The starting design was a helical minibinder of 72 residues, set against a DUF6817 domain-containing protein from Actinomycetes.

Target sequence: MGTFQDLGSLLLVRGADELDHAGGTLYVHLHRVAKRLTSLGASETLVIAGLAHAAYGTDGFPTHLFDWQQERPVLEAVIGPEAELLVYRYGSCERETSWRDLAEHRTVTDRFTGTSEELSTEELRDLIDLTIVNELDVLDHAPAVGSRLRAYLQELIPRWQSLASPAVYADASQVLQL

Starting binder: SELDEILEEIAEFQRQIAAAQRKLRRVEGDVGSMSPAERERRARKLRAKIRFFKYLVFIMRRVYYAVYDKLQ

Co-folded model of the target and the binder:
Amino acid sequence: MGTFQDLGSLLLVRGADELDHAGGTLYVHLHRVAKRLTSLGASETLVIAGLAHAAYGTDGFPTHLFDWQQERPVLEAVIGPEAELLVYRYGSCERETSWRDLAEHRTVTDRFTGTSEELSTEELRDLIDLTIVNELDVLDHAPAVGSRLRAYLQELIPRWQSLASPAVYADASQVLQL
Amino acid sequence: SELDEILEEIAEFQRQIAAAQRKLRRVEGDVGSMSPAERERRARKLRAKIRFFKYLVFIMRRVYYAVYDKLQ
Repeated sequence: MGTFQDLGSLLLVRGADELDHAGGTLYVHLHRVAKRLTSLGASETLVIAGLAHAAYGTDGFPTHLFDWQQERPVLEAVIGPEAELLVYRYGSCERETSWRDLAEHRTVTDRFTGTSEELSTEELRDLIDLTIVNELDVLDHAPAVGSRLRAYLQELIPRWQSLASPAVYADASQVLQL
Repeated sequence: SELDEILEEIAEFQRQIAAAQRKLRRVEGDVGSMSPAERERRARKLRAKIRFFKYLVFIMRRVYYAVYDKLQ
């Protein structure tokens, strides 16, 4: 698929292979996330968003490859509006206010703008599937925090069972022994 | 306590950050004994290491507050 290759090339131009991350570089991490999503039956849109998910940084890992204020059209031109919106939502999500009770309030706070948005069932599933797969990759590849992160995810991820796709939740259940 | 243990783990990561920052200053100041290309390569590795350990500290702070909230 041409989009996947074009995105990979853009990530390299932007320096993703020069940034340390869990288990190597950001580039390697992004590809593992995309590959895991593929193996779990994720849509093409979700897989592409997985490969690009750190484009605007994330809450807690501010390193970014694109400026969220000026460069969203650059990424959108390569991956399309649906995948780009998911990447934006992932990067802009304020985790402290959004994650814990997401299944109940169904609302994300945008840390860049300070605004909040209620998401549809499909939007929540895509966001949470991406989130789970990403957190599992970090757990697998950052042993220095492994026991603490495992305990945290064992508390958090069951809260999202009603949101996540069955395949993604089953993967998390197996890894976390839920 | 579990909170005290988490704070000590964070402090160890912060000590590793400080050590890497000191190495970075030494590498950046060593203009006479290595090529500019080798100096920049080593500096890039140290900067990347510092950023990654800062990310680990952020993860551990998330864990800290989750544990703190459960104990209240």

Every structure and every statement about binding here came from computation rather than experiment.

On binder helix 1, Glu2, Glu5 and Glu9 formed salt bridges with the target's Arg148, Ile6 lay against that same arginine, and Phe13 covered target Ala144 and Val145. Helix 2 ran along the target's loops with Ala48, Phe52, Tyr55 and Phe58, while its Leu56, Met60, Val63 and Ala66 met the helical surface around target Val145, Arg148 and Tyr152. Each mutant was made from the incumbent, the best binder up to that point, and compared with it.

In the model, Ala48→Arg rendered the binder less sticky toward the target. The alanine on helix 2 had rested against target loop residue Asp20. Arginine kept that contact and added a salt bridge and a backbone hydrogen bond, while binder Tyr55 gained contact with target His21 and Val138. These apparently favorable contacts did not explain the loss.

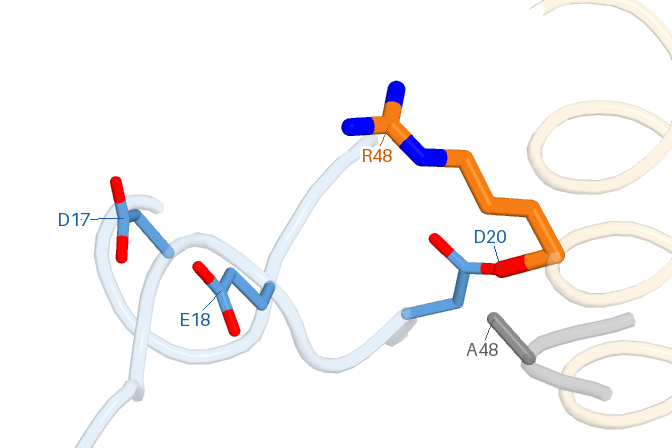
Ala48→Arg, with the old side chain in gray, the new one in orange, and target Asp17, Glu18 and Asp20 in blue. These views use one predicted model apiece and draw its polar contacts as dashes; the text goes by what most predictions agree on, which may be fewer bonds.

For Ile6→Leu with Ile59→Lys, the computation gave much weaker binding. Ile6 had leaned on target Arg148, and Ile59 on helix 2 had grazed target Val138 and Leu149. The mutant could not be placed reliably, so its contacts were unknown. A charge beside those nonpolar residues may have been costly, but neither edit was tested alone.

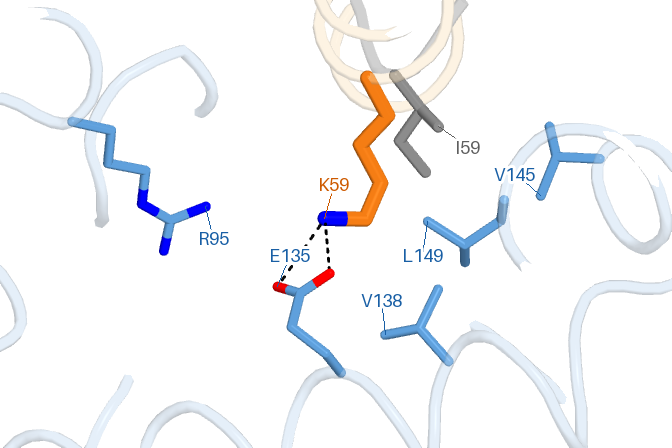
Ile59→Lys near target Val138, Val145 and Leu149.

Consider Glu5→Tyr with Arg62→Lys. Relative to the incumbent, predicted affinity was sharply lowered. Glu5 had paired with target Arg148, while Arg62 on helix 2 had bridged to target Glu135 and touched Tyr152, close to the target's like-charged Arg95. No dependable bound arrangement emerged. Tyrosine lacks the negative charge and lysine the broad guanidinium group, so either could have disturbed an ion pair.

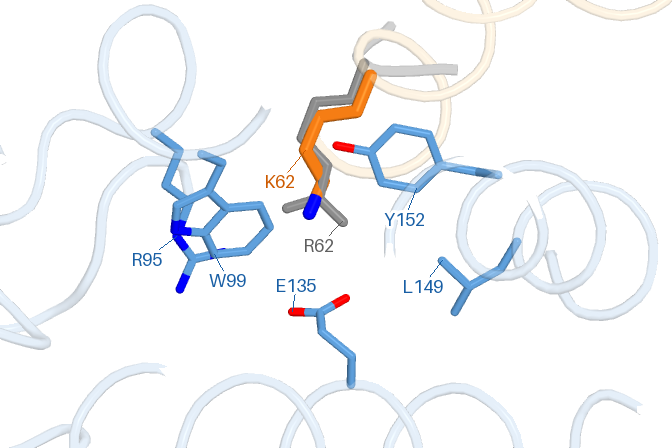
Arg62→Lys among target Arg95, Glu135 and Tyr152.

When Phe58→Ala and Val63→Trp were assessed together, the binder fell far below the incumbent in predicted binding. On helix 2, Phe58 had covered target Asp59 and Gly60, and Val63 had sat against target Arg148 and Tyr152. The mutant's position was uncertain. Removing one ring might have cost packing, and adding a larger one might have crowded the target helix.

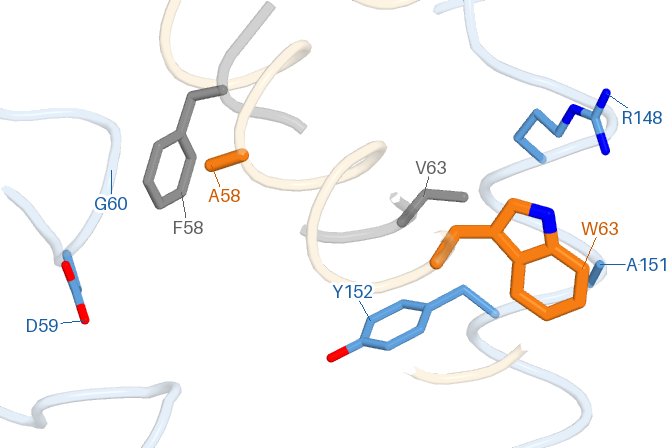
Val63→Trp and Phe58→Ala with target Asp59, Gly60, Arg148 and Tyr152.

Ile6→Tyr with Val63→Asn made the modelled binder much less sticky. Both original side chains were aliphatic and touched target Arg148, one from each binder helix. A bulky ring and a polar amide plausibly suited that packing poorly, though there was no trustworthy complex to inspect.

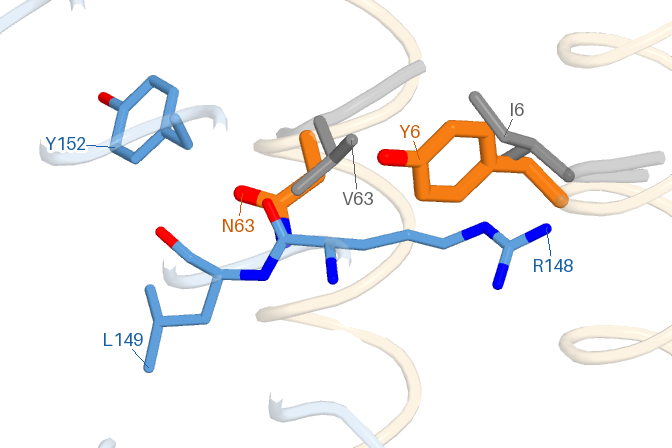
Val63→Asn and Ile6→Tyr beside target Arg148, Leu149 and Tyr152.

Computed binding for Arg51→Ala was much tighter. The arginine on helix 2 had only brushed target Leu19 and Thr63, and alanine made similarly light contact with target Phe61, Pro62 and Thr63. No strong new interaction accounted for the gain. Perhaps a long, charged side chain had been awkward to accommodate beside these loops. The edit was carried forward, and this mutant replaced the starting design as the incumbent.

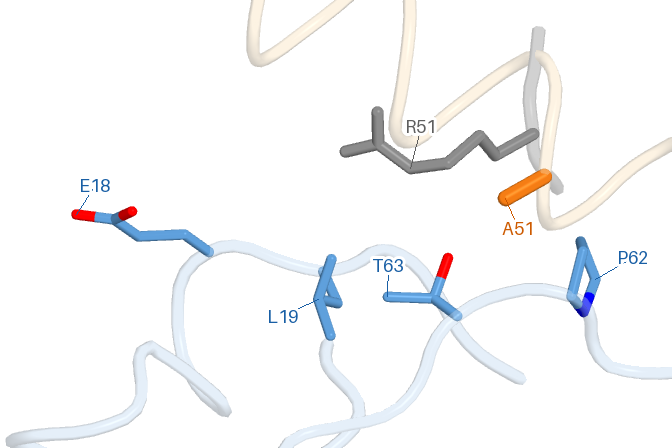
Arg51→Ala near target Glu18, Leu19, Pro62 and Thr63.

Next came Ile6→Asp, which lowered expected affinity far below the incumbent's. Isoleucine had packed against target Arg148, whereas the mutant found no convincing placement. Although aspartate can pair with arginine, this position seemed to need a nonpolar surface, and the neighboring binder glutamates may have repelled another acid.

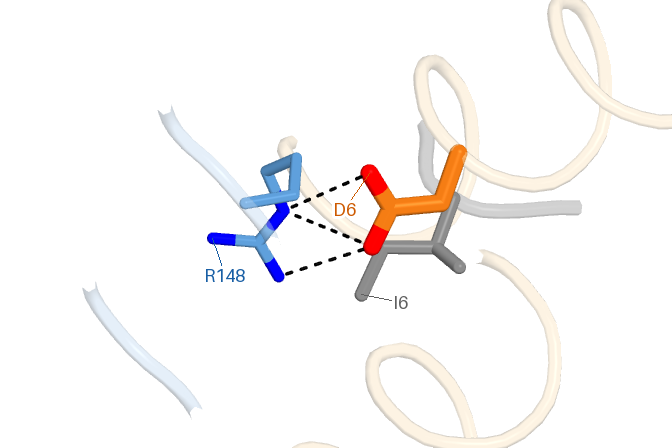
Ile6→Asp beside target Arg148.

Assessed with Glu2→Trp and Ile6→Asp, the binder was predicted to underperform the incumbent badly. The edits replaced a salt-bridge partner and a packing partner of target Arg148, and the new contacts could not be established. Since Ile6→Asp had caused a large loss alone, little could be learned about the tryptophan.

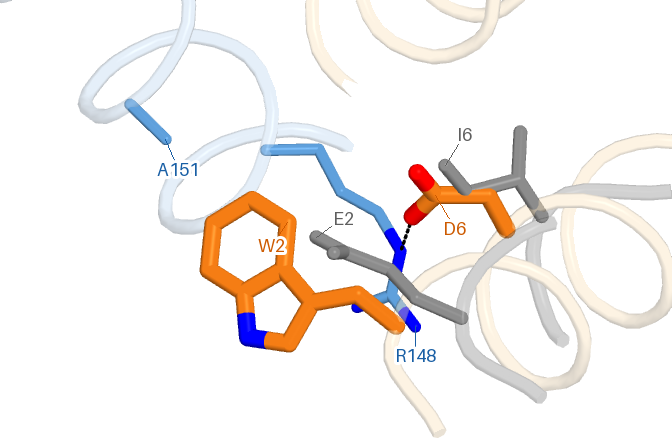
Ile6→Asp and Glu2→Trp with target Arg148 and Ala151.

Leu56→Phe left the binder far less sticky in the prediction. Leucine on helix 2 had rested on target Val145, and phenylalanine kept that contact while reaching target Ala142. Meanwhile, binder Phe52 lost target Asp20 and gained target Phe61. The larger ring may have shifted the way the helix sat, so reaching more of the target need not have meant fitting it better.

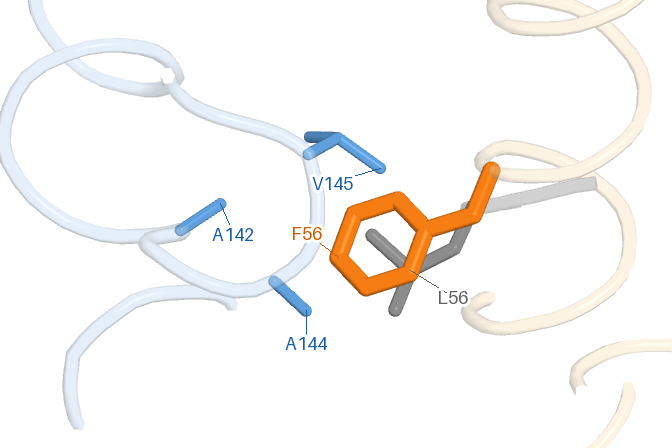
Leu56→Phe against target Ala142, Ala144 and Val145.

For Lys70→Arg, computed binding was essentially unaltered. Near the end of helix 2, either side chain formed a salt bridge with target Glu155, suggesting that either positive group would serve. The incumbent kept its lysine.

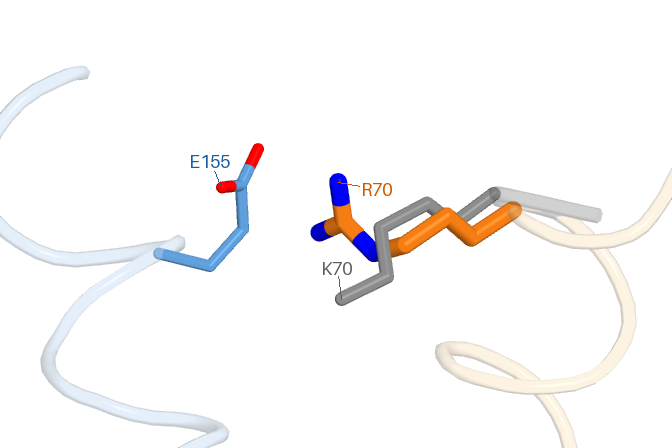
Lys70→Arg beside target Glu155.

Take Ile6→Asp together with Val63→Trp. Predicted affinity dropped steeply relative to the incumbent. Both original residues had touched target Arg148, with Val63 also meeting target Tyr152, but the mutant had no reliable docked position. The aspartate could have explained the loss by itself, leaving the tryptophan's effect unresolved.

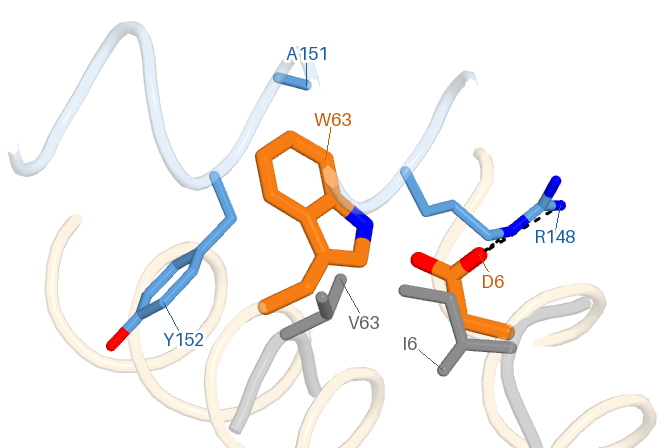
Val63→Trp and Ile6→Asp with target Arg148, Ala151 and Tyr152.

On assessment, Tyr65→Asn outperformed the incumbent in predicted binding. The tyrosine on helix 2 had made no lasting contact with the target. Asparagine formed a hydrogen bond with target Glu96, and binder Lys54 gained packing against target Pro62. The short amide probably placed a donor where the carboxylate could accept it. This edit joined Arg51→Ala in the new incumbent.

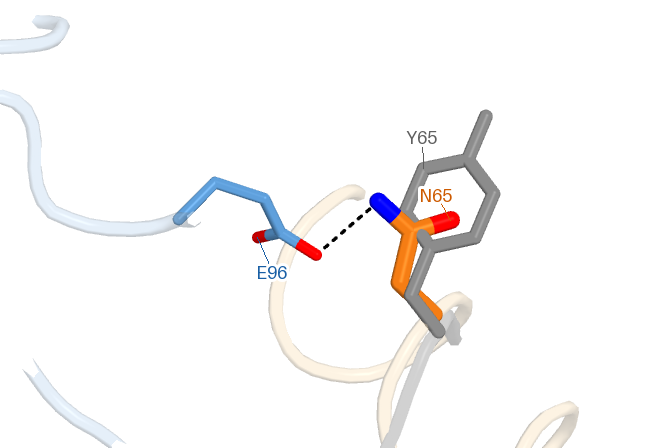
Tyr65→Asn beside target Glu96.

Ile59→Val rendered the modelled binder less sticky. Isoleucine had lightly touched target Val138 and Leu149, while valine, one carbon smaller, reached only Leu149. Binder Ala51 and Lys54 also lost target Pro62, and binder Tyr55 lost target His21. Even this light nonpolar contact may have helped seat the helix.

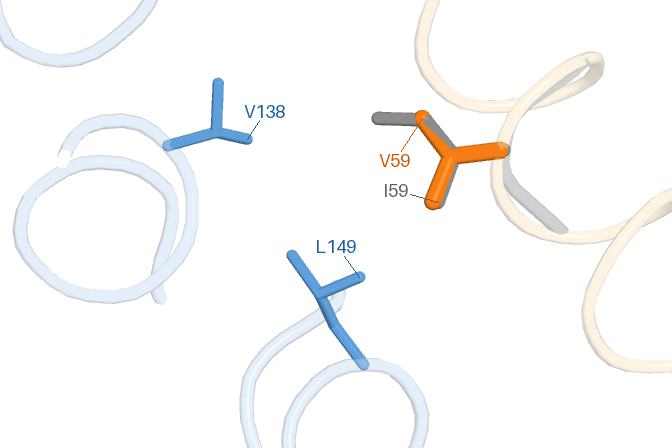
Ile59→Val near target Val138 and Leu149.

The calculation for Leu56→Phe with Lys70→Arg gave much weaker binding. Phenylalanine spread beyond target Val145 to Ala142 and Ala144, while contacts with target Pro62 and between binder Tyr55 and target His21 were lost. Lys70 had only skimmed target Glu155 in this incumbent, and arginine held no steady contact. The earlier single edits pointed to phenylalanine as the likelier cause.

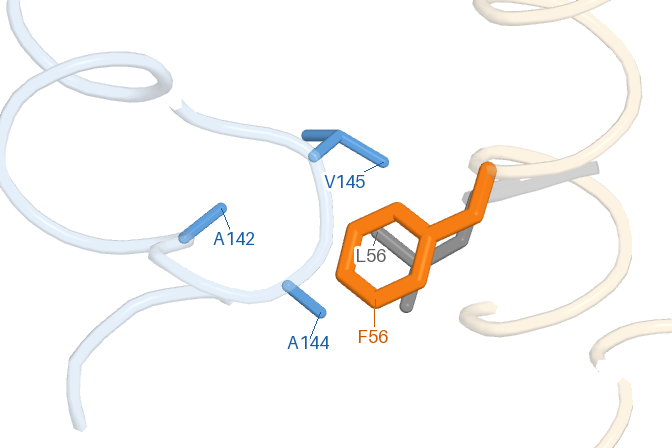
Leu56→Phe with target Ala142, Ala144 and Val145.

Consider Phe13→Trp with Leu56→Ile. Expected affinity was greatly lowered against the incumbent. Phe13 had covered target Ala144 and Val145, but tryptophan retained only Ala144. Isoleucine, like leucine, met target Val145. Farther off, binder Arg44 lost its salt bridge to target Glu18, and binder Ala51 and Lys54 left target Pro62. Shape apparently mattered on this nonpolar patch, although the two effects could not be separated.

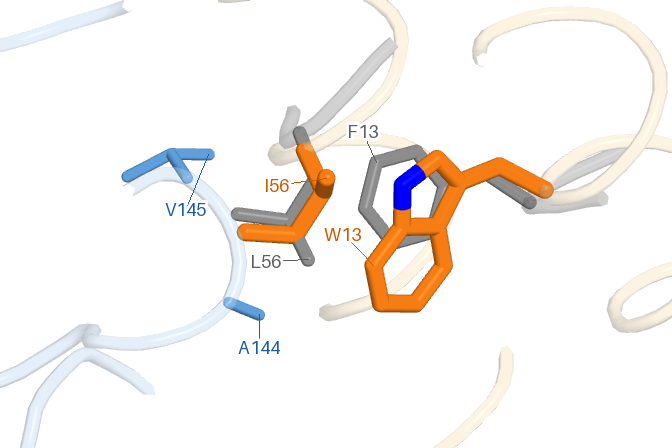
Phe13→Trp and Leu56→Ile against target Ala144 and Val145.

With Phe58→Ala and Val63→Ile, the binder was predicted to outperform the incumbent. Alanine kept contact with target Gly60 but gave up Asp59. Isoleucine retained target Arg148 and Tyr152 and added Leu149, while binder Arg62 lost a hydrogen bond to target Tyr152. The extra carbon may have filled a small nonpolar space, but neither edit could be credited alone. The result also hinted that tryptophan had been the trouble in the earlier pairing with Phe58→Ala. Both edits passed into the new incumbent.

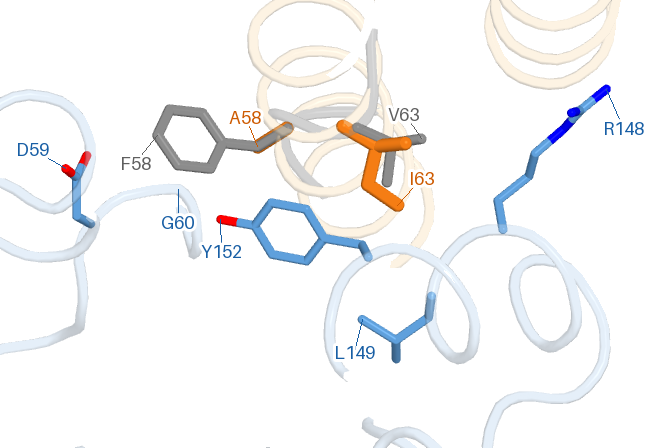
Val63→Ile and Phe58→Ala with target Asp59, Gly60, Arg148, Leu149 and Tyr152.

In the model, Lys54→Ala left the binder about as sticky as before. Both side chains lay against target Pro62 from helix 2, so the lysine's length and charge appeared to add little. The edit was not kept.

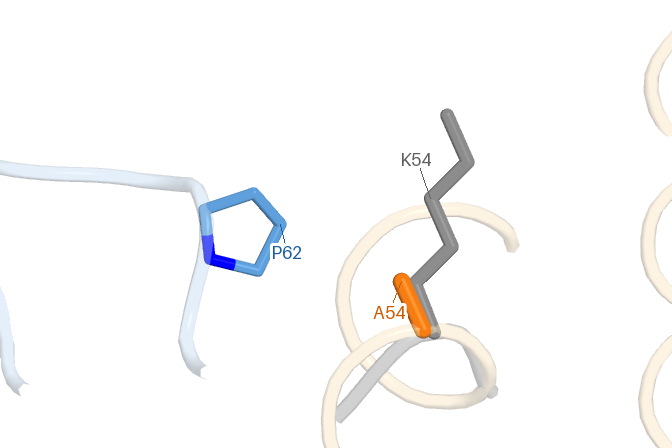
Lys54→Ala beside target Pro62.

For Tyr55→Phe with Leu56→Ala, computed binding was much weaker. Without its hydroxyl, the ring on helix 2 kept target Phe61 but exchanged target His21 for Val138. Alanine scarcely reached target Val145, where leucine had packed. Binder Arg44, Ala51 and Phe52 also lost their respective contacts with target Glu18, Pro62 and Asp20. A gap beside target Val145 was a plausible cause, though the missing hydroxyl could have contributed.

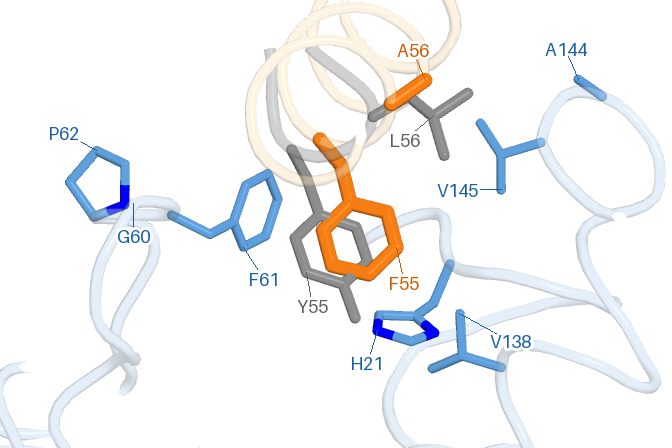
Tyr55→Phe and Leu56→Ala among target His21, Phe61, Val138 and Val145.

The best design overall carried Arg51→Ala, Phe58→Ala, Val63→Ile and Tyr65→Asn. It ranked far above the start in predicted binding, and its interface was modelled with confidence.

Final binder: SELDEILEEIAEFQRQIAAAQRKLRRVEGDVGSMSPAERERRARKLRAKIAFFKYLVAIMRRIYNAVYDKLQ

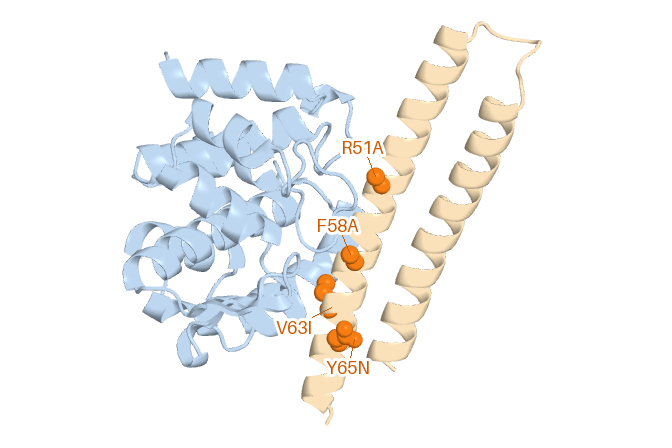
The final complex, with the target in pale blue, the binder in pale orange, and side chains that differ from the start as orange spheres.

Against this target, the predictions favored closely fitted nonpolar side chains along the target helix from Ala144 to Tyr152: binder Ile6, Phe13, Leu56, Ile59, Met60 and Ile63. Around them, binder Glu2, Glu5 and Glu9 complemented target Arg148, Asn65 offered a hydrogen bond to target Glu96, and positive side chains at binder positions 44 and 70 met target Glu18 and Glu155. Along the target's loops, the favored design kept aromatic Phe52 and Tyr55, with small residues at position 51 and, in combination with Ile63, at position 58. Several of these roles, including those of Met60 and Phe52, rested on modelled contacts alone.

The clearest things to avoid in the binder were aspartate at 6, arginine at 48 or 51, phenylalanine at 56 and the shorter valine at 59. Lysine at 59, tryptophan at 13, isoleucine or alanine at 56, and tryptophan or asparagine at 63 were also suspect, though seen only in paired edits. On the nonpolar surface, the predictions favored matching the size and shape of the available space over simply adding bulk.